# Side-chain chemistry at the interface between a minibinder and a Saprospiraceae ATPase

An exposed β-strand beside a helix poses two chemical problems for a binder. The strand offers backbone groups that need precisely placed hydrogen-bond partners, while the surrounding side chains mix nonpolar surface with charges that are costly to remove from water. Such a site, on an ATPase from a Saprospiraceae bacterium, was the target of a 64-residue minibinder. All structures and outcomes described here were computed, and none was measured experimentally.

Target sequence: MQKIIITGPESTGKTTLAKQLAERFDGIWIEEYARTYIQKINRLYEEKDLLLIAQEQLRQMEAKEKTNPEYLFCDTGLLVLKVWSLYKYKRCDPWIVEKLAQQKVTLYFLCGIDVPWEFDVQREHPQQRTELYQIYKAELQKLKTPFVELSGNATERLNVASAIITCLAKIPKDRH

Starting binder sequence: EVYVRLYVPDEDQAEELARRITQTLRRAFRRSDSRVYFSVEVLSDPSLDTPYIRFTIVITRARR

Co-folded model of the target and the binder:
Amino acid sequence: MQKIIITGPESTGKTTLAKQLAERFDGIWIEEYARTYIQKINRLYEEKDLLLIAQEQLRQMEAKEKTNPEYLFCDTGLLVLKVWSLYKYKRCDPWIVEKLAQQKVTLYFLCGIDVPWEFDVQREHPQQRTELYQIYKAELQKLKTPFVELSGNATERLNVASAIITCLAKIPKDRH
Amino acid sequence: EVYVRLYVPDEDQAEELARRITQTLRRAFRRSDSRVYFSVEVLSDPSLDTPYIRFTIVITRARR
Repeated sequence: MQKIIITGPESTGKTTLAKQLAERFDGIWIEEYARTYIQKINRLYEEKDLLLIAQEQLRQMEAKEKTNPEYLFCDTGLLVLKVWSLYKYKRCDPWIVEKLAQQKVTLYFLCGIDVPWEFDVQREHPQQRTELYQIYKAELQKLKTPFVELSGNATERLNVASAIITCLAKIPKDRH
Repeated sequence: EVYVRLYVPDEDQAEELARRITQTLRRAFRRSDSRVYFSVEVLSDPSLDTPYIRFTIVITRARR
């Protein structure tokens, strides 16, 4: 089973890419639970809500994993909850940290803000999106899982992601 | 231009993985107006438990 997580800041095309990959590889797509949860509570979320979201997101992921699909494509996974915890509260519930580290993920895709100049290490861009992107990148580096920064339009991202997934599926390190 | 940055934990097969991914991308883009170039960079950061190998792959669209 190949578990692939598509993550990144808001409005970077994560959901579109996850759905397209699931269609192309005949895999299972798992939606981001946070979006549904926050819409339902009809109030500003609090730190405790991030833990509740993480618990349900993990439950949904594990339920689909039990069907033993060849490909599982997760929209955001657990990483988003750690990133927002650190960004907003400067700390993260130990349960989220532990479960995130225990996950067996084949590959993360980090959806970029879509600018070539970001590649050149820009001088000033004090936008919330840029700051969040750097937190995502820093946290991914700690997970010791391969990850890919994606740029380009939707078609380019899909084609690049597809090629990488196909290549990694042929790596003999994973046993069955 | 499209830039792809792949980060891999420093493992015995890291460079071989990069070569295989680059070959796969070249095949995927061979039937388009694109060319695929790559470079390999080893990143050593004392604050990390394990260094990362960064592969920068550039996909350049050749307009005709």

In the starting model, the binder's first strand paired with the target strand running from Phe147 to Leu150, and its helix lay against the target helix bearing Val160, Ala163 and Cys167. Each candidate was made from the best design so far and compared with it. Mutated residues are always the binder's, and all residues numbered above 64 are the target's.

## Arg5 to Glu

Mutating Arg5 to Glu gave a candidate that underperformed in silico, and it was dropped. Arg5, on the first strand, had rested against the target's Glu149 and paired with its backbone. Glutamate kept that pairing and formed a salt bridge with Lys137, but it also brought negative charge close to Glu149, a repulsion that probably outweighed the gain.

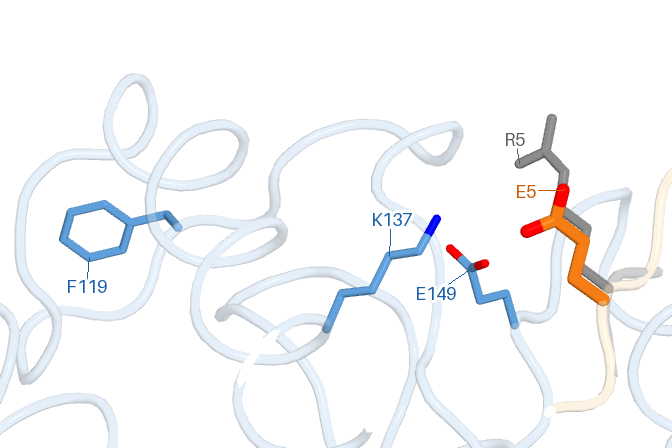
Arg5 to Glu near target Phe119, Lys137 and Glu149, with the old side chain in gray, the new one in orange and target residues in blue. These views use one predicted model apiece and draw its polar contacts as dashes; the text follows the consensus of the predictions, so the two can differ.

## Tyr7 to Asn

With Tyr7 changed to Asn, the candidate underperformed and was set aside. Further along the same strand, tyrosine had lain against the target's Lys137, Phe147 and Glu149 and hydrogen-bonded to both charged residues. Asparagine retained only the backbone pairing and packing with Phe147, apparently being too short to reach the rest.

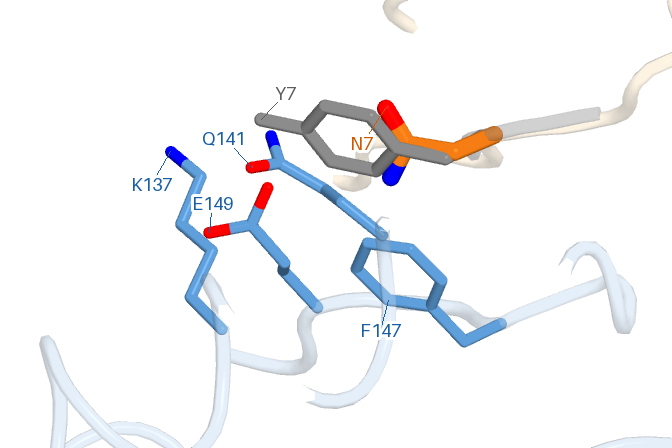
Tyr7 to Asn with target Lys137, Gln141, Phe147 and Glu149.

## Ala28 to Asn

The mutation of Ala28 to Asn left performance essentially unchanged and was not kept. Alanine at this helix position had made no lasting contact, and asparagine only grazed the target's Asn159 and Ala163. Elsewhere, the binder's Arg61 lost its salt bridge to Glu156.

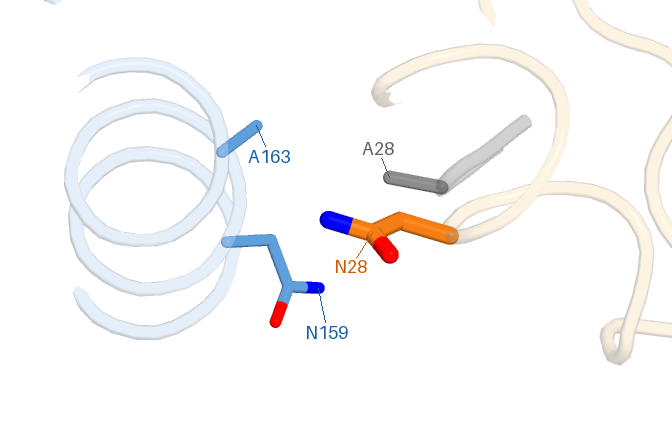
Ala28 to Asn beside target Asn159 and Ala163.

## Leu6 to Lys

Replacing Leu6 with Lys produced a candidate that underperformed and was discarded. Leucine had made a nonpolar contact from the first strand to the target's Val148, whereas the lysine variant could not be placed reliably on the target. The cost of burying a charge against valine is a plausible cause.

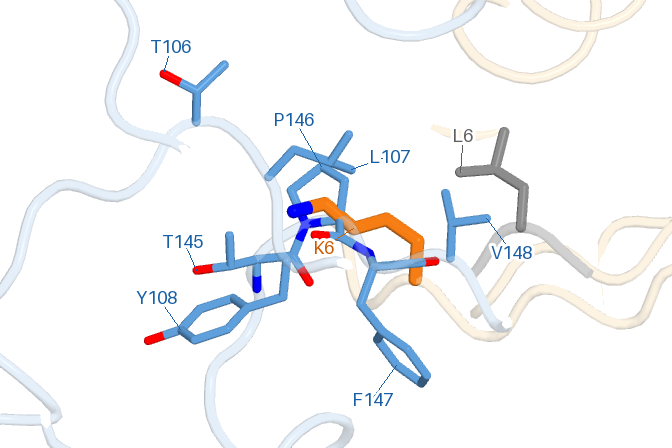
Leu6 to Lys, with the variant laid onto the earlier design's pose near target Leu107, Pro146, Phe147 and Val148.

## Tyr7 to Lys

The candidate carrying Tyr7 to Lys underperformed in silico, so tyrosine stayed. No dependable binding pose emerged. Lysine might have complemented the target's Glu149, but it lacks the ring that had lain against Phe147 and may have been repelled by Lys137.

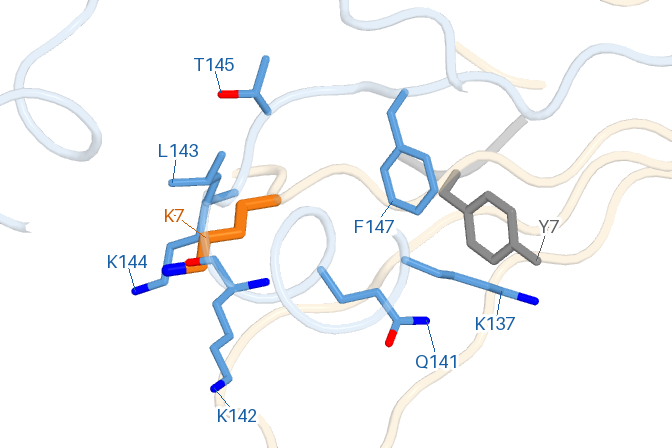
Tyr7 to Lys, with the variant laid onto the earlier design's pose near target Lys137, Gln141 and Phe147.

## Pro9 to Glu and Arg20 to Phe

Together, Pro9 to Glu and Arg20 to Phe underperformed, and neither was retained. Pro9, in a loop, had nestled against the target's Lys144, Thr145 and Pro146, while Arg20, on the helix, had only brushed the region from Cys167 to Pro172. The candidate's placement was uncertain, and either mutation could have been responsible.

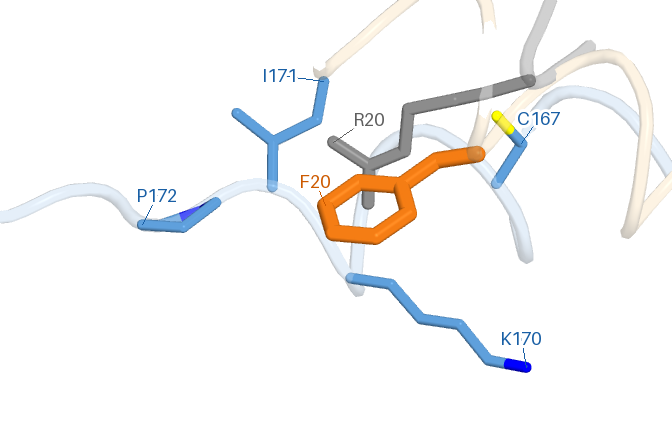
Arg20 to Phe near target Cys167, Lys170, Ile171 and Pro172.

## Val2 to Met and Asp49 to Thr

Combining Val2 to Met with Asp49 to Thr made no appreciable difference, and both were left behind. On the first strand, methionine kept valine's contact with the target's Glu156 and also reached Val160. On the third strand, threonine touched Lys144, where aspartate had lacked a regular partner. The added contacts brought no net predicted benefit.

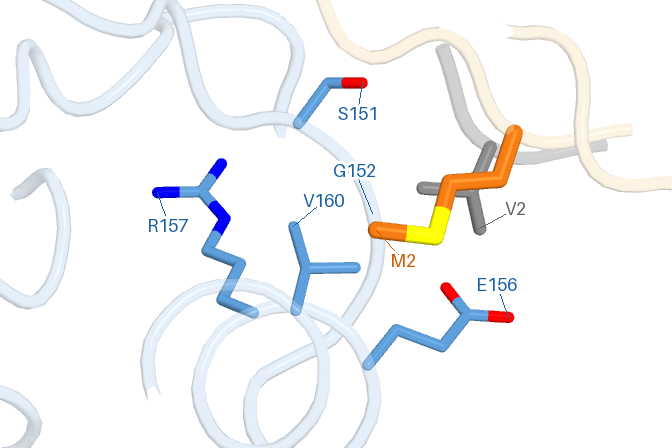
Val2 to Met with target Ser151, Gly152, Glu156, Arg157 and Val160.

## Arg61 to Gln

After Arg61 was changed to Gln, the candidate performed on a par with the best design so far and was not adopted. The mutation removed a salt bridge from the third strand to the target's Glu156 and put no stable contact in its place, suggesting that this ion pair contributed little.

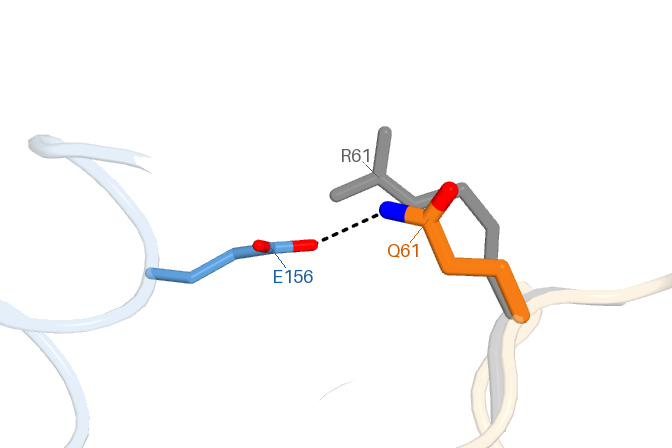
Arg61 to Gln beside target Glu156.

## Tyr3 to Leu

The Tyr3 to Leu candidate outperformed its parent in silico and became the best design so far. Both residues hydrogen-bonded to the target's Ser151 through their backbone, and the neighboring Val2 now also touched Gly152. The smaller side chain may have let the strand's end settle closer, although the contacts explain little of the gain.

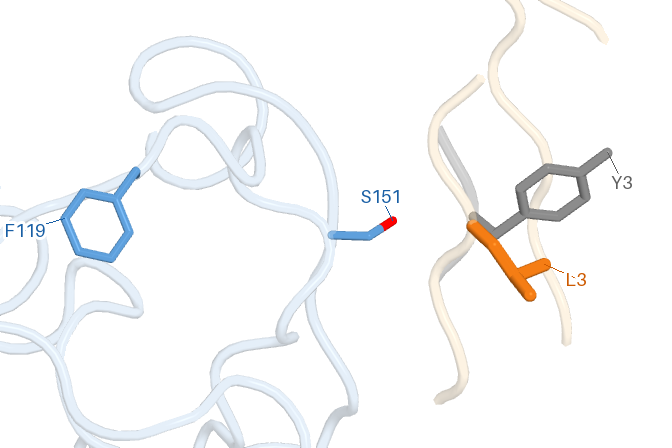
Tyr3 to Leu near target Phe119 and Ser151.

## Leu48 to Tyr

With Leu48 mutated to Tyr, the candidate outperformed the best design so far and replaced it. Leucine in this loop had not engaged the target consistently, but the larger tyrosine reached Ala138 and Gln141. The binder's Tyr7 and Thr50 also engaged Gln141, the latter by a hydrogen bond, while its Tyr52 withdrew from Gln141, Thr145 and Phe147. The rearranged loop seemed to fit this patch better.

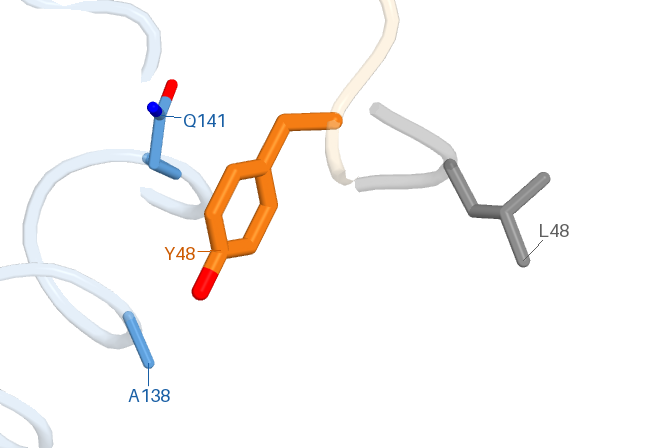
Leu48 to Tyr at target Ala138 and Gln141, with the old binder laid onto the new pose.

## Leu3 to Gln and Arg5 to Glu

Pairing Leu3 to Gln with Arg5 to Glu gave a candidate that underperformed badly and was rejected. Glutamine preserved the backbone bond to the target's Ser151. Arg5 had by now formed a salt bridge with Glu149, which glutamate replaced with a close approach of like charges. This echoed the earlier Glu5 result, though a contribution from Gln3 could not be excluded.

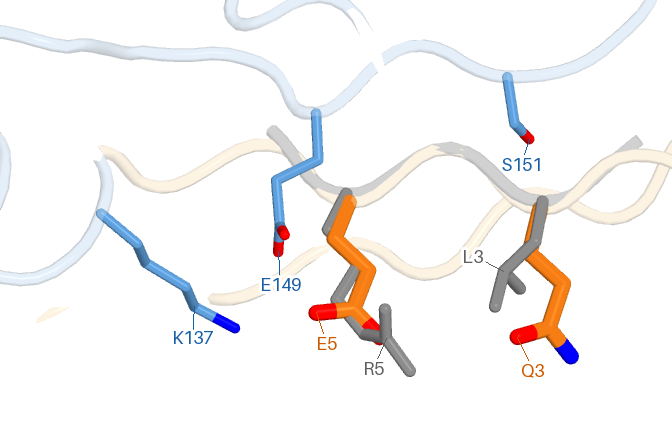
Arg5 to Glu and Leu3 to Gln with target Lys137, Glu149 and Ser151.

## Arg5 to Asp

On its own, Arg5 to Asp underperformed by a wide margin, and arginine remained. Backbone pairing with the target's Glu149 survived, but the salt bridge again gave way to adjacent negative charges, and the binder's Tyr7 and Thr50 lost contact with Gln141. Since both acids fared poorly, charge seemed the likely cause.

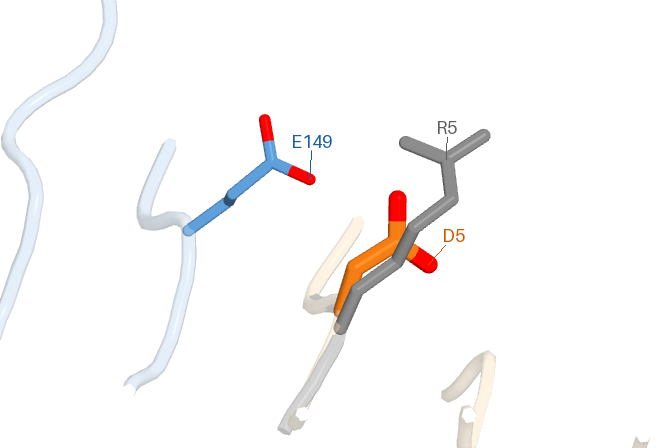
Arg5 to Asp beside target Glu149.

## Tyr7 to His

Changing Tyr7 to His roughly matched the best design so far without displacing it. Histidine gave up the target's Lys137 and Gln141 but kept the pairing and packing with Phe147 and a hydrogen bond to Glu149. An aromatic ring able to donate that bond, which neither asparagine nor lysine offers, appeared sufficient.

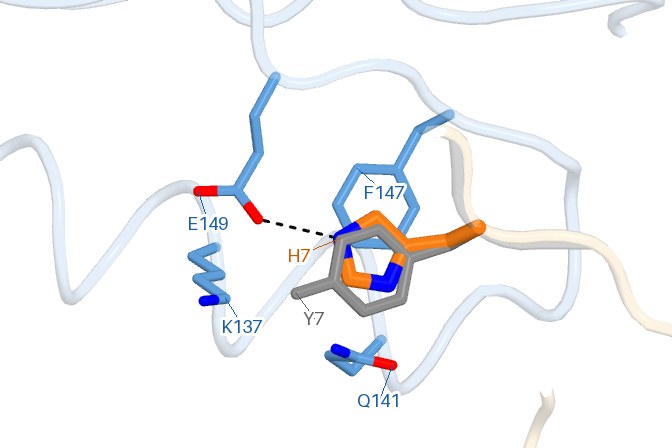
Tyr7 to His with target Lys137, Gln141, Phe147 and Glu149.

## Asp45 to Glu

The Asp45 to Glu candidate underperformed severely and was abandoned. Aspartate, on the second strand, had formed a salt bridge with the target's Lys137, whereas glutamate merely skimmed Gln141. The binder's Tyr48 also lost Ala138, and its Tyr7 and Thr50 lost Gln141. With the charge unchanged, the extra methylene presumably disturbed the local geometry.

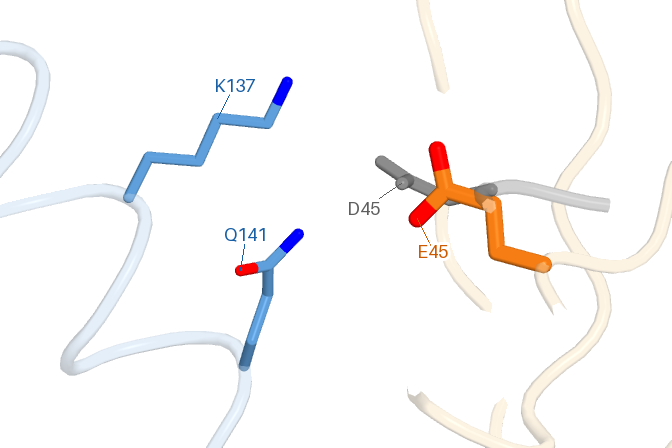
Asp45 to Glu near target Lys137 and Gln141.

## Tyr7 to Thr

When Tyr7 was mutated to Thr, the candidate greatly underperformed and was not pursued. Like asparagine, threonine held on to the target's Phe147 but lost Lys137 and Glu149, and contact with Gln141 disappeared as well. Although threonine generally suits β-strands, it seemed too short to do the ring's work.

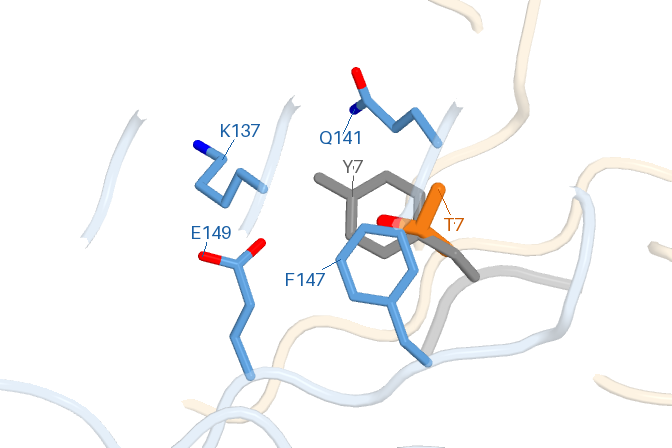
Tyr7 to Thr with target Lys137, Gln141, Phe147 and Glu149.

## Thr24 to Ala and Ala28 to Asn

Introduced together, Thr24 to Ala and Ala28 to Asn outperformed the best design so far, and both were carried forward. Ala24 kept threonine's contact with the target's Ala163. One helical turn away, Asn28 lay against Asn159 and formed hydrogen bonds with it involving each residue's backbone, where alanine had scarcely reached. The smaller Ala24 may have let the helices approach, but it was never tested alone, and Asn28 alone had been neutral in the starting design, so the credit belongs to the pair.

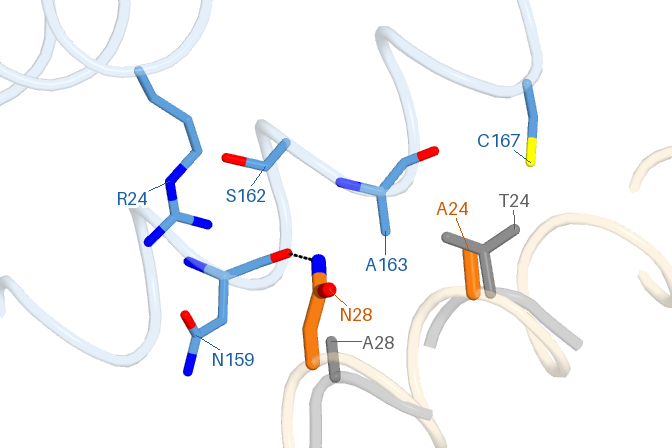
Ala28 to Asn and Thr24 to Ala near the target's Arg24, Asn159, Ser162, Ala163 and Cys167.

## Tyr7 to His with Ala24 and Asn28 in place

In this background, Tyr7 to His performed about level with its parent, and tyrosine was retained. Histidine again lost the target's Lys137 while keeping Phe147 and the hydrogen bond to Glu149, supporting the inference that the latter contacts mattered more.

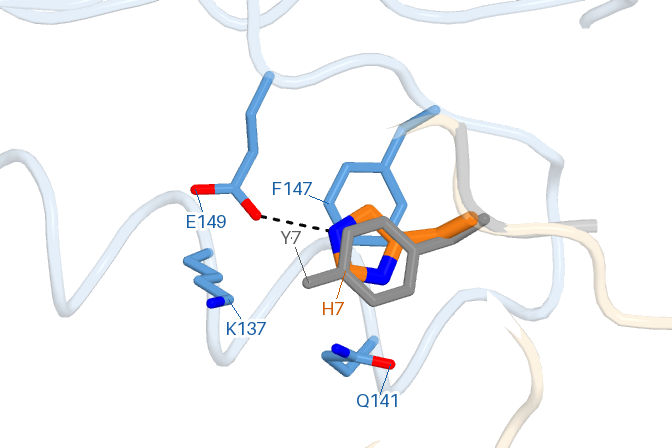
Tyr7 to His beside target Lys137, Gln141, Phe147 and Glu149.

## Leu3 to Arg and Arg5 to Asp

A candidate bearing Leu3 to Arg and Arg5 to Asp underperformed heavily and was dropped. Arg3 maintained the backbone bond to the target's Ser151, while Asp5 put negative charge beside Glu149. The binder's Asp49 gained a salt bridge to Lys144, but its helix lost contacts with Asn159 and Ile171. Asp5 had been damaging alone, and Arg3's own effect remained unknown.

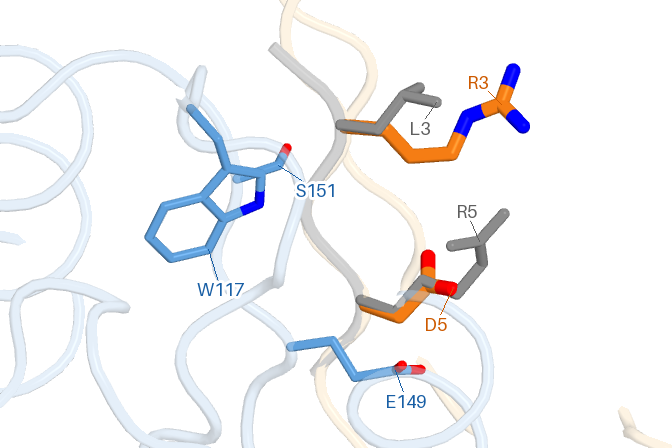
Arg5 to Asp and Leu3 to Arg with target Trp117, Glu149 and Ser151.

## Arg20 to Leu

Mutating Arg20 to Leu caused the candidate to underperform markedly, so arginine was kept. In the best design so far, Arg20 lay against the target's Cys167 and hydrogen-bonded to its backbone. Leucine touched Cys167 and Ile171 but could not supply that bond. The binder's Asn28 also lost contacts with Asn159, and its Arg27 came near the like-charged Lys170, suggesting that the helix had shifted.

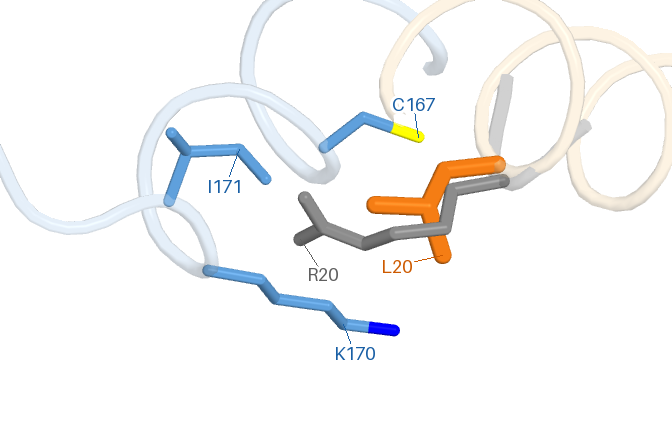
Arg20 to Leu near target Cys167, Lys170 and Ile171.

## The final design

The best design overall carried Tyr3 to Leu, Thr24 to Ala, Ala28 to Asn and Leu48 to Tyr. It far outperformed the starting design in silico, and its interface was predicted with confidence.

Final binder sequence: EVLVRLYVPDEDQAEELARRITQALRRNFRRSDSRVYFSVEVLSDPSYDTPYIRFTIVITRARR

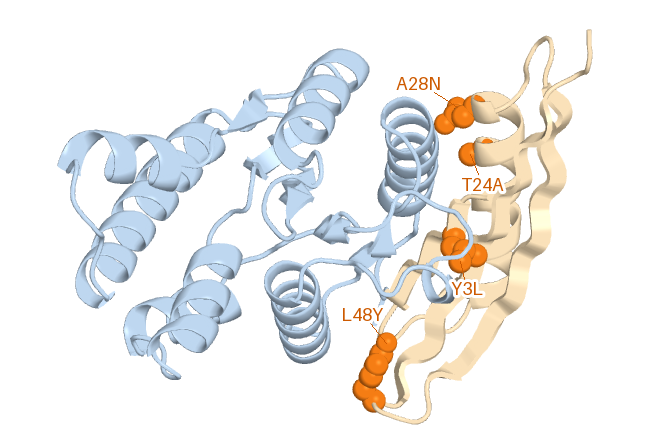
The final complex, with the target in pale blue, the binder in pale orange and the side chains that differ from the start as orange spheres.

## What the target wants from a binder

The predictions favor a binder strand that pairs through positions 5 and 7 with the target's Glu149 and Phe147. Along it, they favor leucine over tyrosine at position 3, arginine at 5, a nonpolar residue such as leucine at 6, and a hydrogen-bonding aromatic ring, tyrosine or histidine, at 7.

On the binder's helix, Leu17, Ile21, Leu25 and Phe29 covered the modelled nonpolar surface from the target's Val160 to Ile171, though none was varied. Around them, the predictions favor Arg20 reaching the backbone of Cys167, and Ala24 together with Asn28 facing Ala163 and Asn159. Near the target's Gln141 and Lys137, they favor tyrosine at binder position 48 and aspartate at 45, whereas the Arg61 salt bridge appeared dispensable.

The computed outcomes argue against an acid at position 5, lysine at 6 or 7, a short polar side chain at 7, leucine at 20 and a longer acid at 45.